# Refining a minibinder against a bacterial DUF305 domain-containing protein

Target sequence: MNTRIAPILTLALAMSAIGSAQAQTAQTQPATDCSANALHAIVEQGNMMAADQKTSGDVDHDAMMMMAAHNKAASDLAEFEMRCGKSQKAKDAAKQAYDSNREQMTMLQKLLETGP

Starting binder: MTIRQQLKIQIKKFLKKNHDPEARRRFKERLIKRVRKEGKRKGVDPRETQEIINFIKLVMMMAQ

Predicted structure:
Amino acid sequence: MNTRIAPILTLALAMSAIGSAQAQTAQTQPATDCSANALHAIVEQGNMMAADQKTSGDVDHDAMMMMAAHNKAASDLAEFEMRCGKSQKAKDAAKQAYDSNREQMTMLQKLLETGP
Amino acid sequence: MTIRQQLKIQIKKFLKKNHDPEARRRFKERLIKRVRKEGKRKGVDPRETQEIINFIKLVMMMAQ
Repeated sequence: MNTRIAPILTLALAMSAIGSAQAQTAQTQPATDCSANALHAIVEQGNMMAADQKTSGDVDHDAMMMMAAHNKAASDLAEFEMRCGKSQKAKDAAKQAYDSNREQMTMLQKLLETGP
Repeated sequence: MTIRQQLKIQIKKFLKKNHDPEARRRFKERLIKRVRKEGKRKGVDPRETQEIINFIKLVMMMAQ
């Protein structure tokens, strides 16, 4: 605790706490919520994307759309693991899963762009 | 150029400028409403209209 926290300095020193720099660094970073709640939210969102899709009645279109939704969900989980994981082996596996799912999503988009 | 190709270009142009999730959600909703309205006006098969809407959702989803 130092007299360096005159108006703002006192706050900064209450921090030395306080990295205004550390806070600013956190401010510029992507969200870092790695909690179980965050993981469950990702899974829930993926399930809703697939379940809430309206079918057109064309089985080729509908299956390709649902495959794309599942690929998105898998890529989101892989991204969570790459961001939050503690095992480098698991993070490497997640990177491969991410790339594979995004690549398949690109292929499916091209198919759906012209009609199945 | 197909309608889906035109929509993809329009969507990607918007997404390049706008990263706010709420702005993207509103854009998607407006675009879908317009596609439904235009499909009805022009007598487009409801199946085709739904496929175009699904394609909009796919393009938006891939940008996440």

All structures and binding outcomes here were computed, and none was tested by experiment.

## Valine in place of Met62, glutamate in place of Gln64

The binder's Met62, in helix 3, lay against target Met105 and Gln109, its backbone hydrogen-bonded to Arg102. Its terminal Gln64 only grazed the target. Once both replacements were introduced, the predicted interaction strengthened, and this candidate became the best design so far.

In a shifted pose, valine kept methionine's contacts, while glutamate gained a salt bridge to target Lys72 and a backbone hydrogen bond to Arg102. The charge pair plausibly helped, though neither replacement was tested alone.

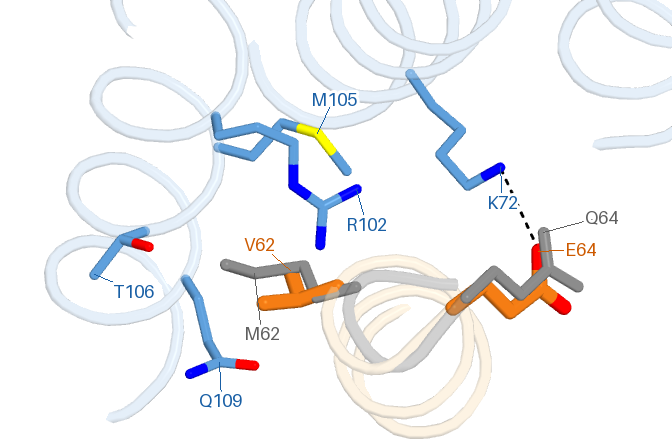
Val62 and Glu64 near target Lys72, Arg102 and Met105, with the old binder overlaid on the new pose (old side chains gray, new ones orange, target residues blue). These views use one predicted model apiece and draw its polar contacts as dashes; a bond that most other predictions lack is treated as absent in the text.

## Lysine in place of Gln5, glutamine in place of Glu38 and Phe55

The binder's Phe55, in helix 3, rested on target Gln109, Leu112 and Glu113. Its Gln5, in helix 1, also touched Glu113, while its Glu38 had no lasting target contact. This candidate's predicted binding fell far below the best design so far.

Gln55 made only a hydrogen bond to the backbone of target Leu112, and Lys5 lost contact. A flexible amide probably covered this surface less well than the ring.

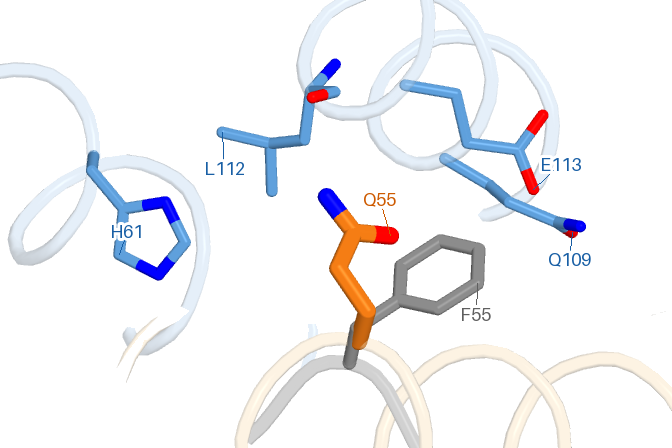
Glutamine in place of Phe55, near target Gln109, Leu112 and Glu113.

## Tyrosine in place of Arg4 and Glu48

The binder's Arg4, in helix 1, hydrogen-bonded to the backbone of target Leu112, touched Glu113, and formed an internal salt bridge with binder Glu48. Carrying both tyrosines, the binder was predicted to attach less firmly.

Tyr4 still touched target Glu113 but lost the hydrogen bond. Removing a positive charge beside that glutamate may also have mattered.

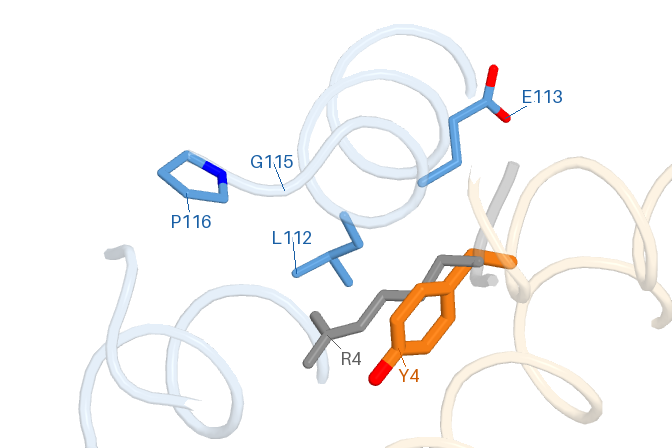
Tyrosine in place of Arg4, near target Leu112 and Glu113.

## Aspartate in place of Glu48, valine in place of Leu58, alanine in place of Val62

Along binder helix 3, Leu58 touched target Met65, Gln109 and Leu112, Val62 touched Met105 and Gln109, and Glu48 formed the internal salt bridge. This candidate was expected to show much weaker binding than the best design so far.

Val58 exchanged target Met65 for Ala68, and Ala62 kept only its backbone hydrogen bond. The shorter side chains probably left the interface underfilled.

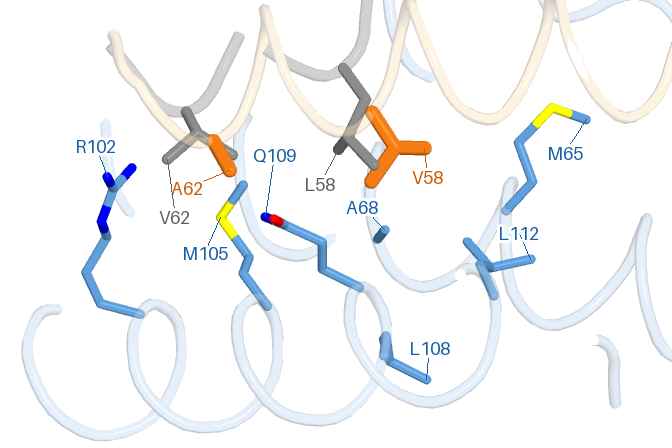
Val58 and Ala62 near target Met65, Met105 and Gln109.

## Aspartate in place of Thr2, threonine in place of Asn18

Both binder residues sat in loops. Thr2 hydrogen-bonded to the backbone of target Glu113, and Asn18 brushed Gln22. The replacements yielded a binder predicted to grip less firmly.

Asp2 lost the hydrogen bond and may have been repelled by target Glu113.

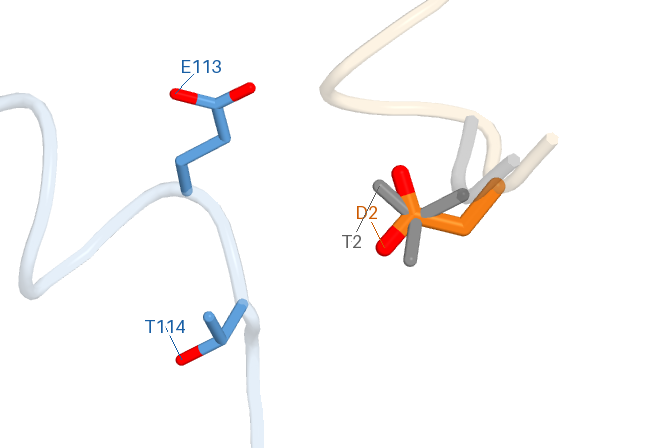
Aspartate in place of Thr2, near target Glu113 and Thr114, with the old binder overlaid on the new pose.

## Methionine in place of Phe14, isoleucine in place of Glu64

The binder's Phe14, in helix 1, lay on target Gly19, and its Glu64 engaged Lys72 and Arg102. Once these replacements were made, the modelled interaction was undermined.

Both new residues made only glancing contact. Isoleucine cannot form a salt bridge, a likely part of the loss.

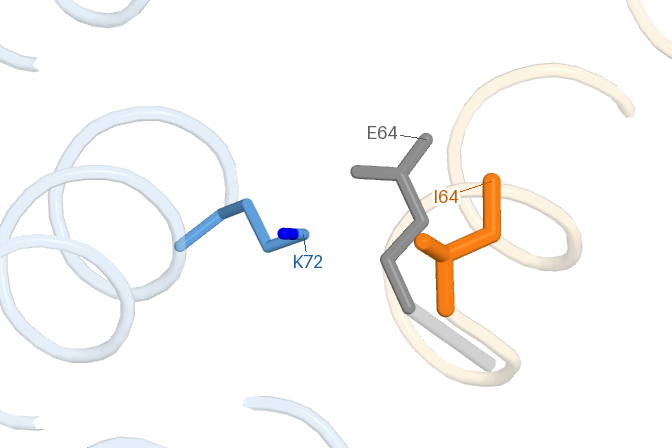
Isoleucine in place of Glu64, near target Lys72.

## Lysine in place of Glu51, phenylalanine in place of Met60, tryptophan in place of Met61

In binder helix 3, Glu51 touched target Ser56 and His61 but lay near the like-charged Asp58. The binder's Met61 touched target Met49, Ala69, Lys72 and Met105, while its Met60 had no stable partner there. With all three introduced, the predicted interaction strengthened, and this candidate became the best design so far.

Lys51 formed a salt bridge with target Asp58. Trp61 spread across target Gln45, Gly46, Met49, Ala69, Lys72 and Ala73, and hydrogen-bonded to the backbone of Ala69. Phe60 stayed off the target. Both the charge reversal and the broad ring plausibly helped, since small target residues leave room for a large partner.

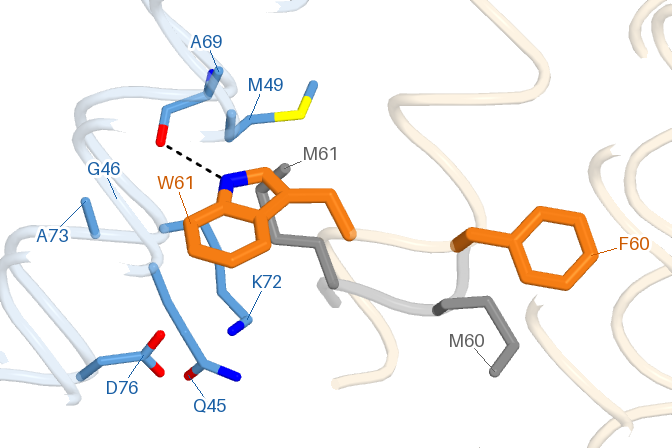
Trp61 and Phe60, with target Met49, Ala69 and Lys72.

## Lysine in place of Asn18, serine in place of Asp20, glutamate in place of Lys51

In a binder loop, Asn18 brushed target Ser16 and Asp20 touched Ala23. The binder's Lys51 paired with target Asp58. This candidate's predicted binding fell far short of the best design so far.

No reliable pose emerged. Renewed repulsion from target Asp58 may have contributed, but earlier designs had docked with Glu51, so it was unlikely to be the whole explanation.

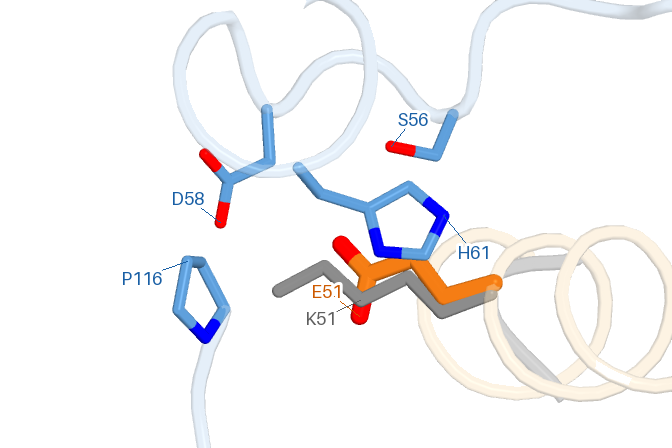
Glutamate in place of Lys51, near target Asp58 and His61, overlaid on the earlier design's pose.

## Asparagine in place of Arg4, isoleucine in place of Gln6, glutamate in place of Arg34

The binder's Arg4 now hydrogen-bonded to the backbones of target Leu112 and Pro116 and touched Glu113. Its Gln6 made no regular target contact, and its Arg34, in helix 2, grazed Leu11. Carrying these replacements, the binder was predicted to attach far less firmly.

Asn4 lost only the bond to target Pro116, which hardly explained so large a drop. The reduced positive charge may have counted.

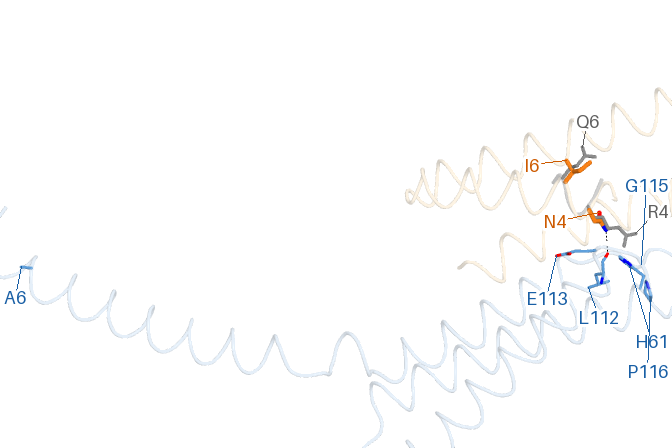
Asn4 and Ile6, with target Leu112, Glu113 and Pro116.

## Lysine in place of Arg4, glycine in place of Ala63

The binder's Arg4 held target Leu112, Glu113 and Pro116, while its Ala63, at the end of helix 3, had no lasting target contact. This candidate was expected to bind more strongly, and it became the best design so far.

Lys4 also lost the bond to target Pro116, but kept the other contacts and the positive charge. As the pose shifted, binder Asn54 gained a hydrogen bond to target Gln53, and binder Trp61 reached target Met65 and Ala68. The gain may have come from this reseating.

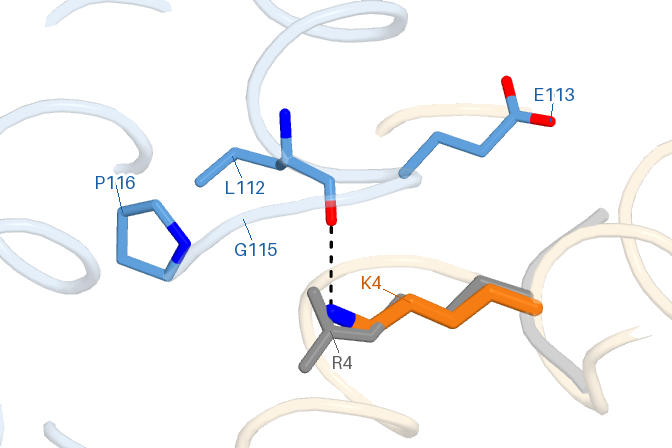
Lysine in place of Arg4, near target Leu112 and Glu113, with the old binder overlaid on the new pose.

## Asparagine in place of Lys4, glycine in place of Lys12

In binder helix 1, Lys4 engaged target Leu112 and Glu113, and Lys12 skimmed Gln109. The replacements yielded a binder with a much looser predicted grip.

It docked differently, with neither new residue holding the target. Position 4 had again lost its charge, and glycine may have destabilized the helix.

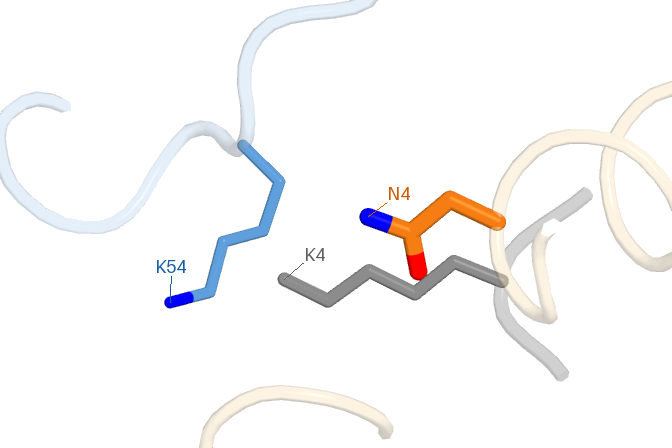
Asparagine in place of Lys4, with target Lys54 and the old binder overlaid on the new pose.

## Tryptophan in place of Lys51, arginine in place of Asn54, leucine in place of Val62

The binder's Lys51 paired with target Asp58, its Asn54 hydrogen-bonded to target Gln53, Lys54 and His61, and its Val62 touched Met105 and Gln109. Once these replacements were made, the modelled interaction was severely undermined.

No trustworthy pose was found. Larger side chains may have crowded the interface while removing its polar pairings.

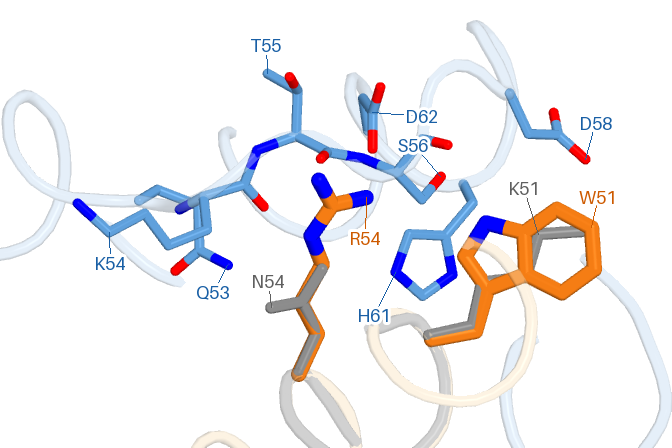
Arg54 and Trp51 near target Gln53, Asp58 and His61, overlaid on the earlier design's pose.

## Lysine in place of Phe55, tryptophan in place of Glu64

The binder's Phe55 covered target Gln109, Leu112 and Glu113, and its Glu64 paired with Lys72. With both replaced, the predicted interaction weakened sharply.

Lys55 moved toward target His61 and Met65, while Trp64 settled on Ala68, Met105, Gln109 and Leu112. This new packing apparently could not compensate for the lost ring contacts and salt bridge.

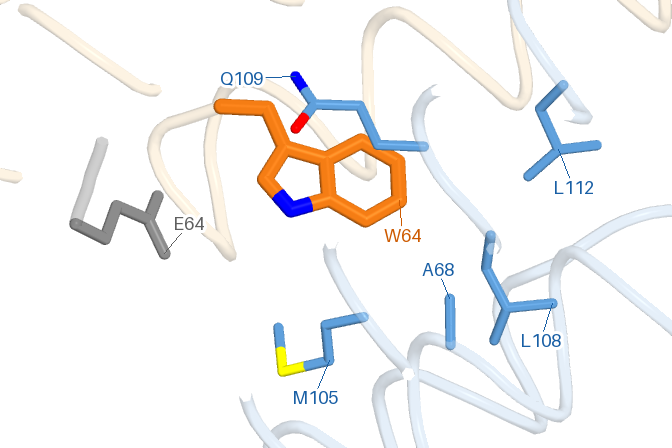
Tryptophan in place of Glu64, near target Met105 and Gln109, with the old binder overlaid on the new pose.

## Methionine in place of Lys12 and Glu64, histidine in place of Arg26

The binder's Lys12 skimmed target Gln109, its Arg26 in helix 2 had no stable target partner, and its Glu64 engaged Lys72 and Arg102. This candidate's computed binding greatly underperformed the best design so far.

Met64 only brushed target Gln45 and Lys72, again suggesting that a greasy side chain could not substitute for the acid.

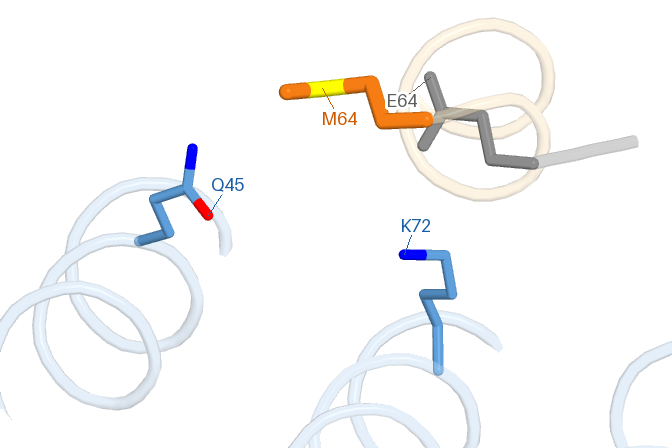
Methionine in place of Glu64, near target Gln45 and Lys72.

## Arginine in place of Gln5, threonine in place of Lys51, phenylalanine in place of Val62

The binder's Gln5 touched target Glu113, its Lys51 touched Ser56, Asp58 and His61, and its Val62 touched Met105 and Gln109. Carrying these replacements, the binder was predicted to attach much less firmly.

Arg5 lost contact, and Thr51 reached only target His61. Phe62 added packing on target Lys72 but lost the backbone bond to Arg102, perhaps because its bulk displaced the helix end.

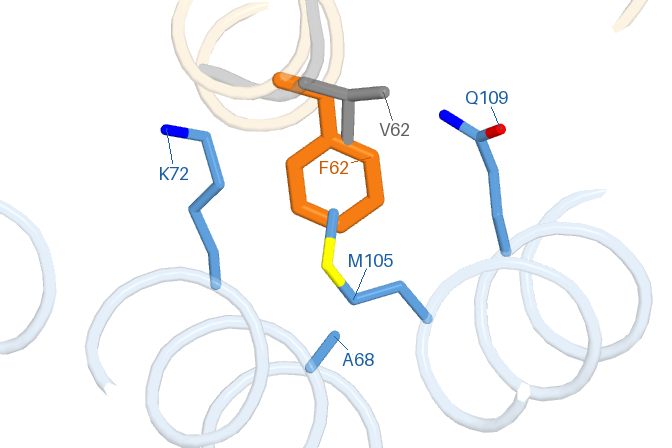
Phenylalanine in place of Val62, near target Lys72, Met105 and Gln109, with the old binder overlaid on the new pose.

## Phenylalanine in place of Lys51, tyrosine in place of Phe55

The binder's Lys51 paired with target Asp58, and its Phe55 lay on Gln109, Leu112 and Glu113. This candidate was expected to bind far more weakly than the best design so far.

Phe51 kept lysine's packing partners but not its salt bridge. Tyr55 hydrogen-bonded to target Glu113 but left Gln109. Packing alone seemed a poor substitute for the charge pair.

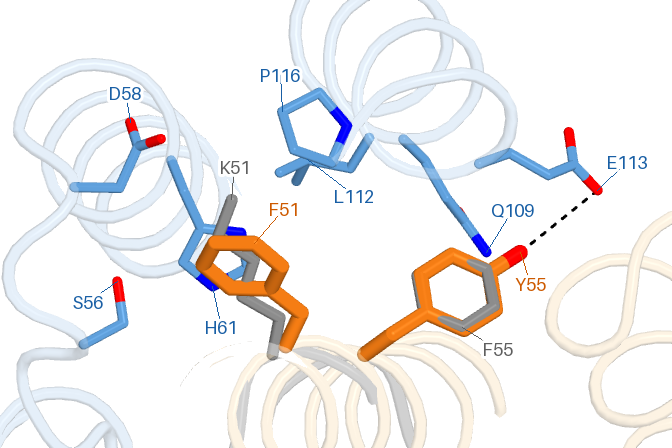
Phe51 and Tyr55 near target Asp58, His61 and Glu113, with the old binder overlaid on the new pose.

## Lysine in place of Arg26 and Glu64, tyrosine in place of Phe55

The binder's Arg26 lay off the interface, its Phe55 covered target Gln109, Leu112 and Glu113, and its Glu64 paired with Lys72. The replacements yielded a binder predicted to grip far less firmly.

Tyr55 kept all the ring's partners and added a hydrogen bond to target Glu113. Lys64 scarcely reached target Lys72, making the switch from attraction to repulsion the likelier cause.

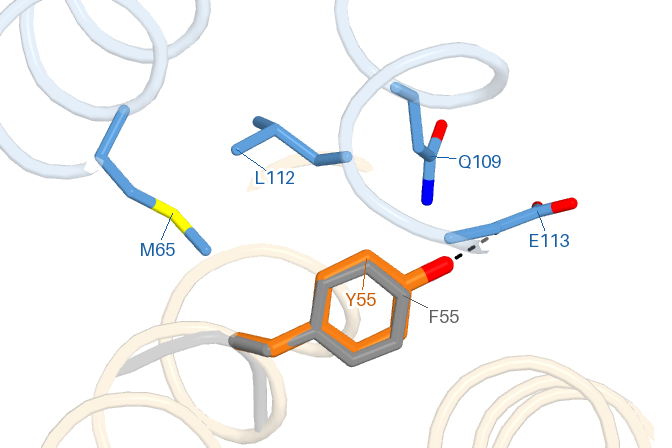
Tyrosine in place of Phe55, near target Gln109, Leu112 and Glu113, with the old binder overlaid on the new pose.

## Aspartate in place of Arg30, leucine in place of Phe55

The binder's Arg30, in helix 2, had no lasting target contact, while its Phe55 spanned target Gln109, Leu112 and Glu113. Once both replacements were made, the modelled interaction weakened.

Leu55 lost target Gln109, suggesting that it supplied the hydrophobic character but not the ring's breadth.

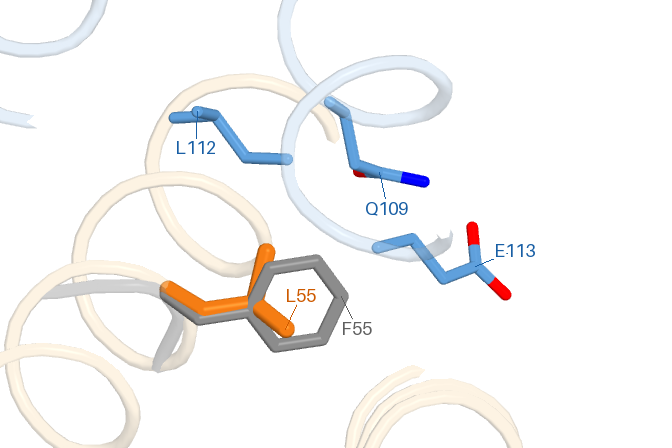
Leucine in place of Phe55, near target Gln109, Leu112 and Glu113, with the old binder overlaid on the new pose.

## What this target wants from a binder

The best design overall carried the replacements Lys4, Lys51, Phe60, Trp61, Val62, Gly63 and Glu64. Its interface was confidently modelled, and its predicted binding far exceeded that of the starting binder.

Final binder: MTIKQQLKIQIKKFLKKNHDPEARRRFKERLIKRVRKEGKRKGVDPRETQKIINFIKLVFWVGE

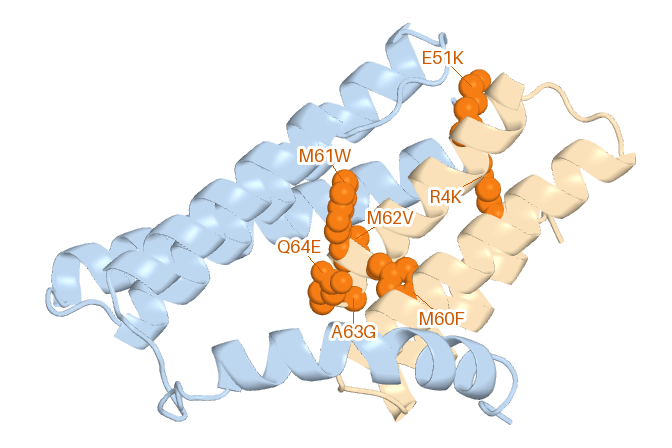
The final complex, with the target pale blue, the binder pale orange and side chains differing from the start as orange spheres.

Replacements always came in groups, so each preference remained an inference. The predictions favored a helix 3 with complementary charges at both ends of its binding face: binder Lys51 against target Asp58, and binder Glu64 against target Lys72. Between them, they favored Asn54 for hydrogen bonds, Phe55 over target Gln109, Leu112 and Glu113, Leu58 against target Met65, the broad Trp61 over target Met49, Ala68 and Ala69, and the compact Val62 against target Met105. In helix 1, they favored a long, positive side chain at position 4, with Gln5 and Lys8 also meeting target Glu113.

Candidates were predicted to fare worse when they gave up either helix 3 salt bridge, replaced Phe55, trimmed positions 58 and 62, enlarged Val62 or placed an acid near target Glu113. Extra bulk was favored at position 61, but elsewhere new packing did not make up for a lost charge pair.